# Reading the interface of a minibinder and a DUF2262 protein

The starting design is a 94-residue minibinder that lays its strands against the strands and loops of its target, a DUF2262 domain-containing protein from Ruminococcus.

Target sequence: MFEYDESSELWIADLDNVIITCDELRDGYEEQALKIAENYASRLDEITDFLIKNGISDAFGEMTADELKDSLGVPQINIGNRTVSYTDHALDDSHIISFEYADSDLGSFMYLSIDG

Starting design: SRPVEVNLSLAPGLRADVEVDVDVDGDDVTIDIRIDYRGETYNIRIRVRLAGKRRQLVEKRDGPLNVLVLVIDDGEEIDVVIAIRPARDYDRDR

Predicted complex (target, then binder):
């Protein structure tokens, strides 16, 4: 499922609802990627709650959880670095929304960063 | 040549000296990032082909550092957003 992209020097798996990357391909990563894709829809409520609690409204204005959820777009998730990044979100054209997760199945979020 | 804007962010508490060089040759953008961190030098090269894509994100790890690079092509200028943070040990999946 992972294909090597020579330009970025990353392994990339496009699973439609998420784009999974890693710097080096390791045993178990294909299974992790499938599990993350399977879990993403159920994790999205937790993600939007995390974003709101950690100050996303200060950067982009007040919005409901449903509005935020509809604005995020498809994430890129680097499973080696356990980082979720939204770059094709509808909130603006210039910022990266990124955070990290501690559980390999996409849970326990921390370190929200908005850069731009 | 097209104007290039660079926006560099270091994670809170991260202390490093960073030099960024962006070379634009037609649709080919090469971003060279030199990071002096804790007595070591890390060199990260990102190559992006614009080719009509407005936004492209690359995240790469080099040793103790994660580097996110967003290249934004609005047709008039090229914006490069660079965010650098520590690479963390996630050893909680047991």
């Amino acid at each position: 499922m992972f294909e090597y992209d020579e330009s970025s020097e990353l392994w990339i798996a496009d699973l439609d609802n998420v784009i999974i990357t890693c710097d080096e391909l390791r045993d178990g990563y294909e299974e992790q990627a499938l599990k993350i894709a399977e879990n993403y829809a159920s994790r999205l409520d937790e993600i939007t709650d995390f974003l709101i609690k950690n100050g996303i409204s200060d950067a982009f204005g007040e919005m409901t959880a449903d509005e935020l959820k509809d604005s995020l777009g498809v994430p890129q998730i680097n499973i080696g670095n356990r980082t979720v990044s939204y770059t094709d979100h509808a909130l603006d054209d210039s910022h990266i929304i990124s955070f990290e997760y501690a559980d390999s199945d996409l849970g326990s979020f921390m370190y929200l960063s908005i850069d731009g | 040549s097209r104007p290039v804007e660079v926006n560099l962010s270091l994670a809170p508490g991260l202390r490093a000296d960073v030099e960024v060089d962006v070379d634009v040759d037609g649709d080919d953008v090469t971003i060279d990032i030199r990071i002096d961190y804790r007595g070591e030098t890390y060199n990260i090269r990102i190559r992006v082909r614009l080719a009509g894509k407005r936004r492209q994100l690359v995240e790469k790890r080099d040793g103790p550092l994660n580097v996110l690079v967003l290249v934004i092509d609005d047709g008039e200028e090229i914006d490069v957003v660079i965010a650098i943070r520590p690479a963390r040990d996630y050893d909680r999946d047991r």

Binder L57, L68, L70 and V81 form a nonpolar patch over target T87 and I96. Polar contacts surround it: binder R55 reaches target D88 and D93, binder E59 and N66 meet target N81, and binder S9 and R85 engage target D115. A binder loop carrying R88 and Y90 lies by target E100.

All structures here, and all judgments of how a mutation affects binding, are computed rather than measured. Each mutant is built on and compared with the baseline, the best design up to that point.

## The target's D93 loop and D115 strand

What is the predicted verdict on R55->V: tighter, looser or the same binding?

Result: Far looser, so the starting design remains the baseline. On binder strand 5, R55 forms salt bridges with target D88 and D93 and hydrogen bonds to the backbone of target T87. With valine, the binder cannot be placed reliably on the target. A short nonpolar side chain presumably has no way to hold this acidic loop.

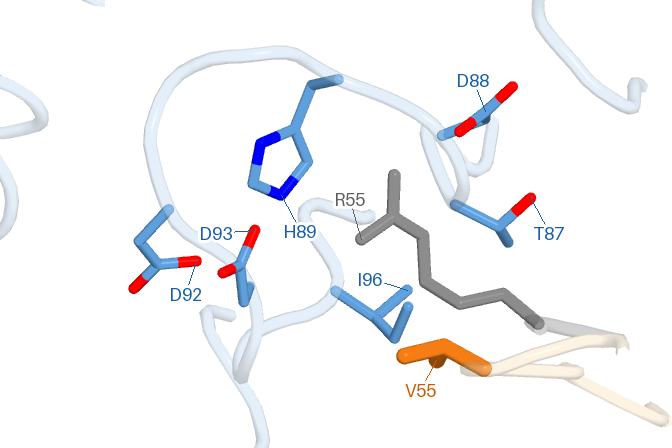
R55->V near target T87, D88 and D93, with the old side chain in gray, the new one in orange and target residues in blue. Dashes in these pictures mark polar contacts in a single prediction; a bond that most other predictions lack is treated as absent in the text.

Is D74->R predicted to strengthen or weaken the complex?

Result: It strengthens the modelled complex and joins the baseline. D74, in a binder loop, has no lasting contact with the target. Arginine forms a salt bridge with target D93 and hydrogen bonds to that residue's backbone and to target S94. Its length and positive charge probably suit the acidic loop better.

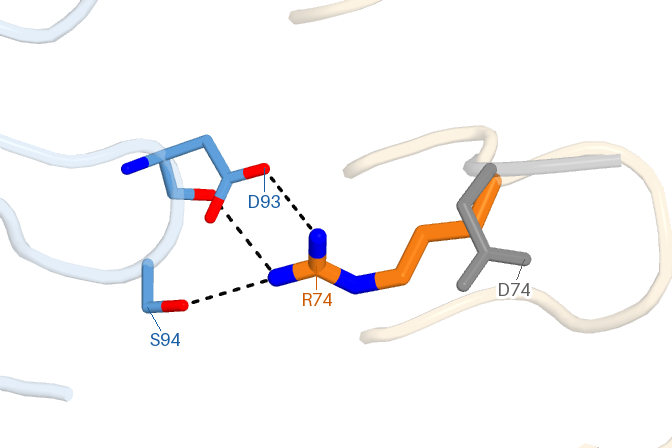
D74->R beside target D93 and S94.

True or false: S9->V is expected to make this a weaker binder?

Result: True, predicted binding weakens, and serine stays. On binder strand 1, S9 hydrogen bonds to target D115, whereas valine only grazes target D115 and G116. Binder N7 also loses its contact with target G116. The likely cost is the missing hydroxyl, a natural partner for a carboxylate.

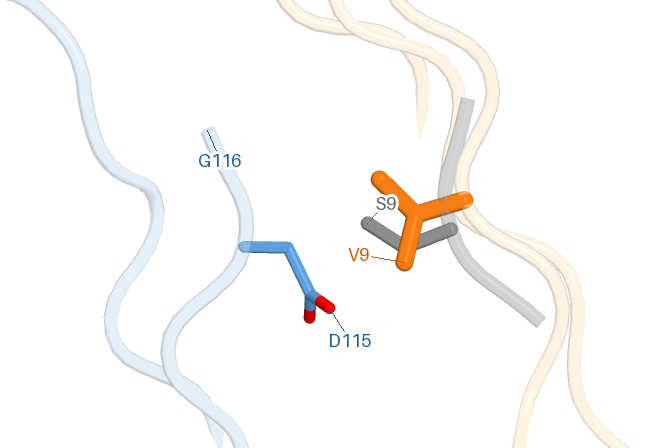
S9->V beside target D115 and G116.

## Across the binder's strands and an adjoining loop

Does the R61->S mutant gain or lose predicted affinity?

Result: It loses a great deal and is set aside. On binder strand 5, R61 rests against target N81 and hydrogen bonds through its own backbone to target D23. Serine hardly reaches either. Since serine has the same backbone, the long side chain may help position this stretch, though the contacts only partly explain so large a loss.

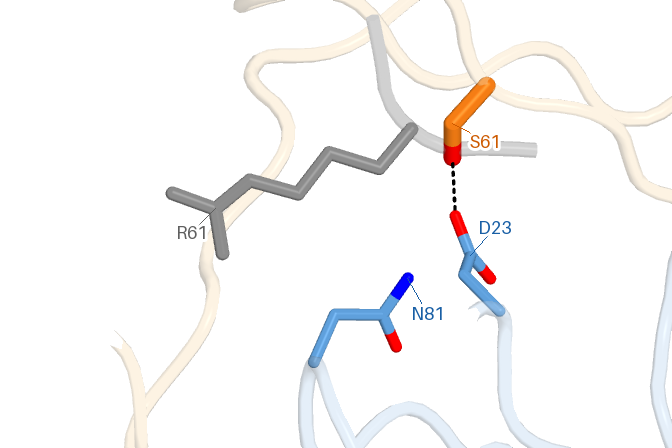
R61->S with target D23 and N81.

Is the S9->K mutant predicted to bind better than, worse than or the same as the baseline?

Result: Worse, so serine again stays. Lysine trades serine's hydrogen bond to target D115 for a salt bridge and adds a hydrogen bond to the backbone of target I114. These favorable-looking contacts do not explain the loss. Taken with valine, the result suggests a site that prefers something both small and polar.

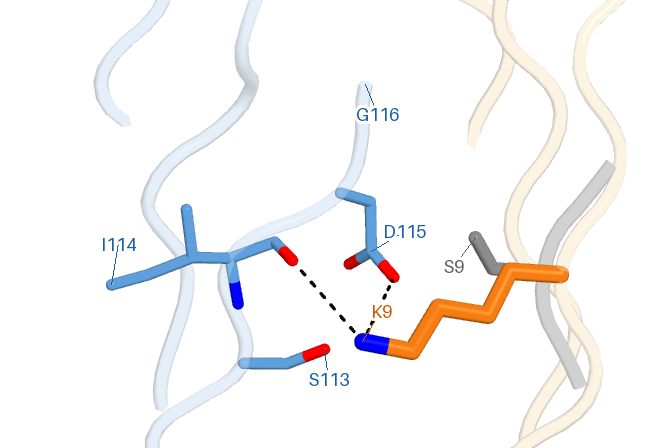
S9->K with target S113, I114, D115 and G116.

Would you expect I72->V to make a better or a worse binder?

Result: A worse one, by prediction, and isoleucine is kept. In this baseline, I72 on binder strand 6 only brushes target D93 and S94, and valine brushes D93 alone. The shorter side chain may fill this edge less well, but such light contacts offer little explanation.

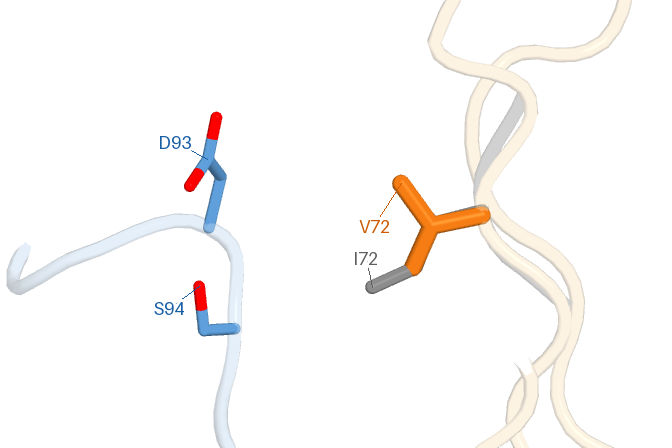
I72->V near target D93 and S94.

What is your verdict on L57->Q: is modelled binding tighter, looser or the same?

Result: Much looser, and the baseline stands. L57, on binder strand 5, lies against target Q76 and T87, with its backbone hydrogen bonded to Q76. The mutant yields no trustworthy bound arrangement. Glutamine's amide is costly to remove from water, which may make it a poor fit for the nonpolar patch.

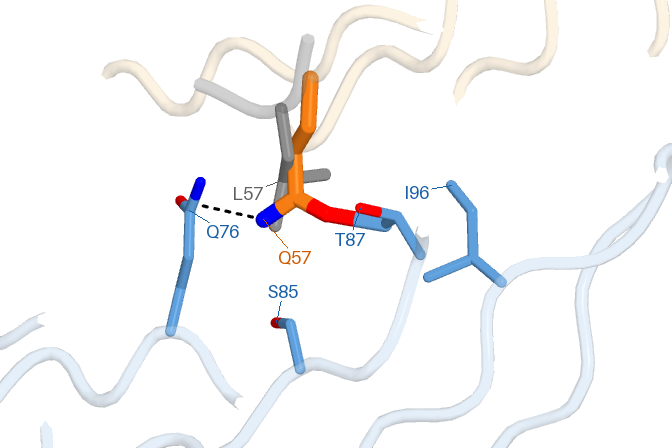
L57->Q among target Q76, S85, T87 and I96.

Does E76->D strengthen or weaken the modelled complex?

Result: Neither; predicted binding is about the same, and the mutation is not carried forward. Neither glutamate nor aspartate at this binder loop position keeps in touch with the target. Shortening the side chain while preserving its charge probably leaves the interface undisturbed.

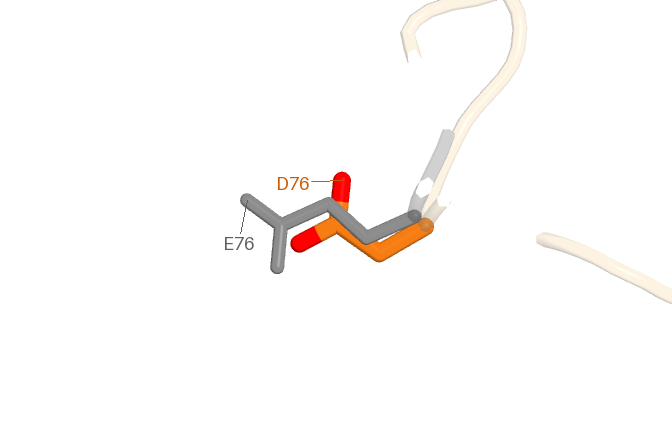
E76->D, with no target residue near enough to be drawn.

True or false: R47->N weakens predicted binding?

Result: False; it barely shifts, and the baseline keeps arginine. Here R47, on binder strand 4, leans on target S7, while asparagine hydrogen bonds to S7 through its backbone. One modest contact may simply stand in for another.

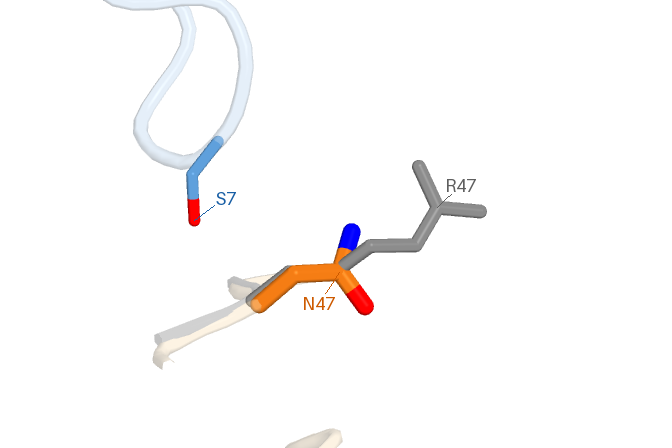
R47->N next to target S7.

## The binder's loops and the target's N81 region

Is the R88->N mutant expected to gain or lose affinity?

Result: Predicted affinity falls sharply, so arginine stays. From its binder loop, R88 lies against target E100 and Y111 and forms a salt bridge with E100. Asparagine instead meets target N81 and hydrogen bonds to its backbone, while binder E59 loses its hold on target T83. The short, neutral amide apparently cannot replace what arginine offers at E100 and Y111.

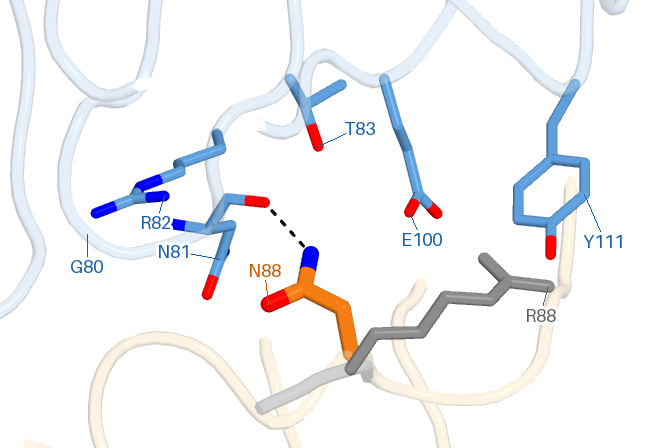
R88->N with target N81, E100 and Y111.

In predicted binding, is the R74->E mutant better than, worse than or the same as the baseline?

Result: Worse, and R74 is retained. This binder loop position loses its salt bridge to target D93 and its hydrogen bonds to the D93 backbone and target S94. Glutamate merely skims D93. Like the original aspartate, it brings a negative charge that the acidic loop probably repels.

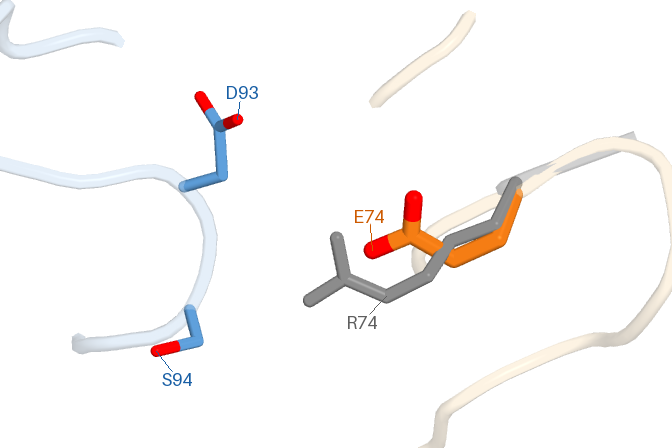
R74->E beside target D93 and S94.

Does Y90->S turn the design into a better or a worse predicted binder?

Result: A worse one, so tyrosine stays. Y90 reaches from a binder loop across target N81, R82, A102 and M110 and hydrogen bonds to target E100. Serine makes no persistent contact. It keeps a hydroxyl, but seems to lack the reach and broad surface that the ring supplies.

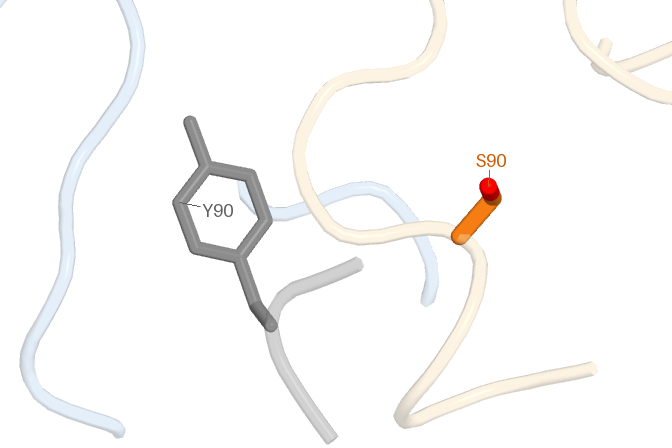
Y90->S, with the old binder superimposed on the new pose and no target residue near enough to be drawn.

Tighter, looser or the same: what is the computed verdict on N66->S?

Result: Far looser, and the mutation is dropped. On binder strand 6, N66 sits against target N81 and hydrogen bonds to it, while serine scarcely reaches it. Binder E59 also loses its contacts with target T83 and gains a hydrogen bond to target N78. The longer amide may help organize this whole polar network.

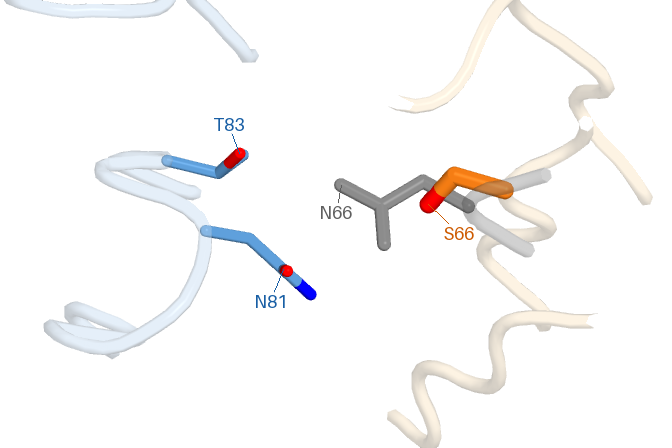
N66->S near target N81 and T83.

## Along the target's strands

Should A83->R be expected to strengthen or weaken the complex?

Result: It strengthens the predicted complex and joins D74->R in the baseline. On binder strand 7, A83 simply rests on target D115. Arginine keeps that contact, adds a salt bridge to it, and touches and hydrogen bonds to target S113. Nearby, binder R85 gives up a hydrogen bond to target S98 and gains bonds to target T83 and the N81 backbone. The new charge pairing plausibly drives the gain, although this rearrangement may contribute.

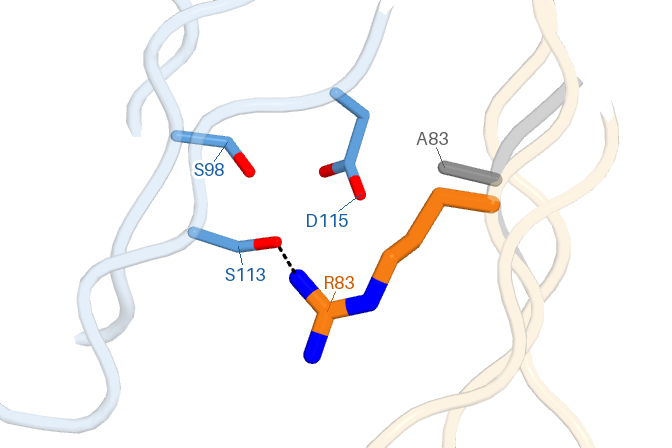
A83->R with target S98, S113 and D115.

True or false: E59->K is predicted to make the binder weaker?

Result: True, much weaker, so glutamate remains. On binder strand 5, E59 nestles against target N78 and T83 and hydrogen bonds to target N81 and T83. With lysine, no dependable placement of the binder emerges. Glutamate accepts hydrogen bonds whereas lysine's side chain donates them, so the swap probably mismatches this polar pocket.

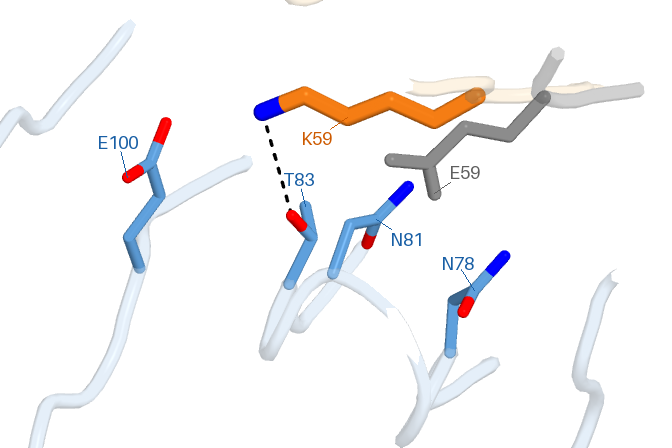
E59->K among target N78, N81, T83 and E100.

Does the R88->K mutant gain or lose computed affinity?

Result: It loses heavily and is discarded. Binder R88 lies against target Y111 and E100, with a salt bridge to the latter, but lysine leaves the whole bound arrangement uncertain. Positive charge alone appears insufficient. Since asparagine also fares poorly, the site may need the reach and flat guanidinium group of arginine.

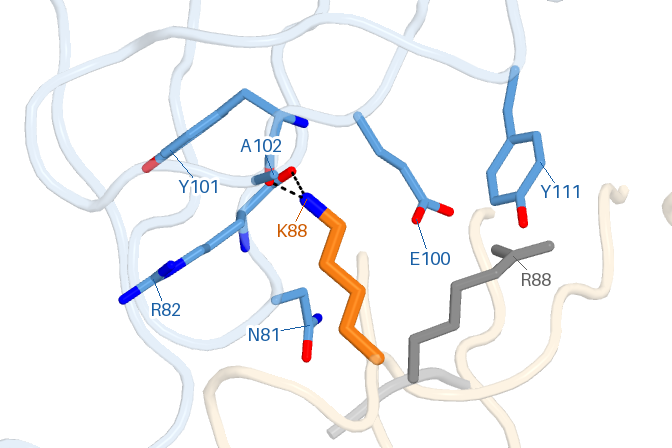
R88->K with target R82, E100 and Y111.

Is the L57->F mutant modelled as binding better than, worse than or the same as the baseline?

Result: Better, and it becomes the baseline. Binder L57 touches target Q76 and T87; phenylalanine keeps both and extends to target S85 and I96. Along the same strand, binder E59 shifts a hydrogen bond from target T83 to N78. Considered alongside glutamine, the result suggests that this position rewards nonpolar surface and has room for a ring.

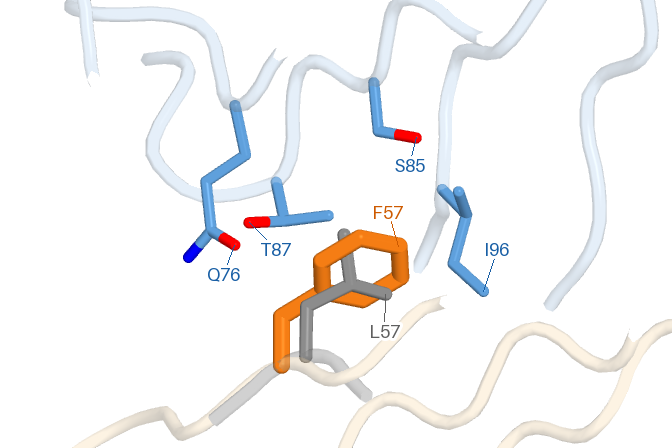
L57->F among target Q76, S85, T87 and I96.

## The whole interface

The best design overall is L57->F/D74->R/A83->R. It is predicted to bind far better than the starting design, and its interface is modelled with confidence.

Final design: SRPVEVNLSLAPGLRADVEVDVDVDGDDVTIDIRIDYRGETYNIRIRVRLAGKRRQFVEKRDGPLNVLVLVIDRGEEIDVVIRIRPARDYDRDR

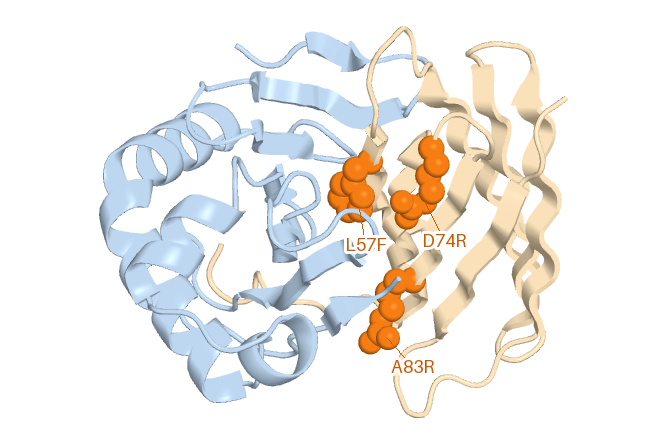
The final complex, with the target in pale blue, the binder in pale orange and the side chains of L57->F/D74->R/A83->R as orange spheres.

## What this target wants from a binder

The predictions favor a nonpolar center over target T87 and I96, with phenylalanine preferred to leucine at binder position 57. Binder L68, L70 and V81 complete the patch, though no mutant tests them. They also favor tyrosine at binder position 90, spread across target R82, A102 and M110.

Around that center, the predictions favor arginines facing the target's acids: binder 55 and 74 at the target's D93 loop, binder 83 at target D115, and binder 88 at target E100 and Y111. Near target N81, they favor keeping binder E59 and N66 as hydrogen-bonding partners, along with the long side chain of R61. Binder position 9 does best with small, polar serine, and 72 with isoleucine over valine. Binder positions 47 and 76 tolerate the mutations tried.

For predicted binding, the binder should avoid an acid at 74, a polar amide at 57, valine at 9, and shortened side chains at 55, 61, 66, 88 or 90. Nor do the predictions reward positive charge for its own sake: lysine loses at binder positions 9, 59 and 88, which suggests that a side chain's shape and hydrogen bonding must suit its site as well.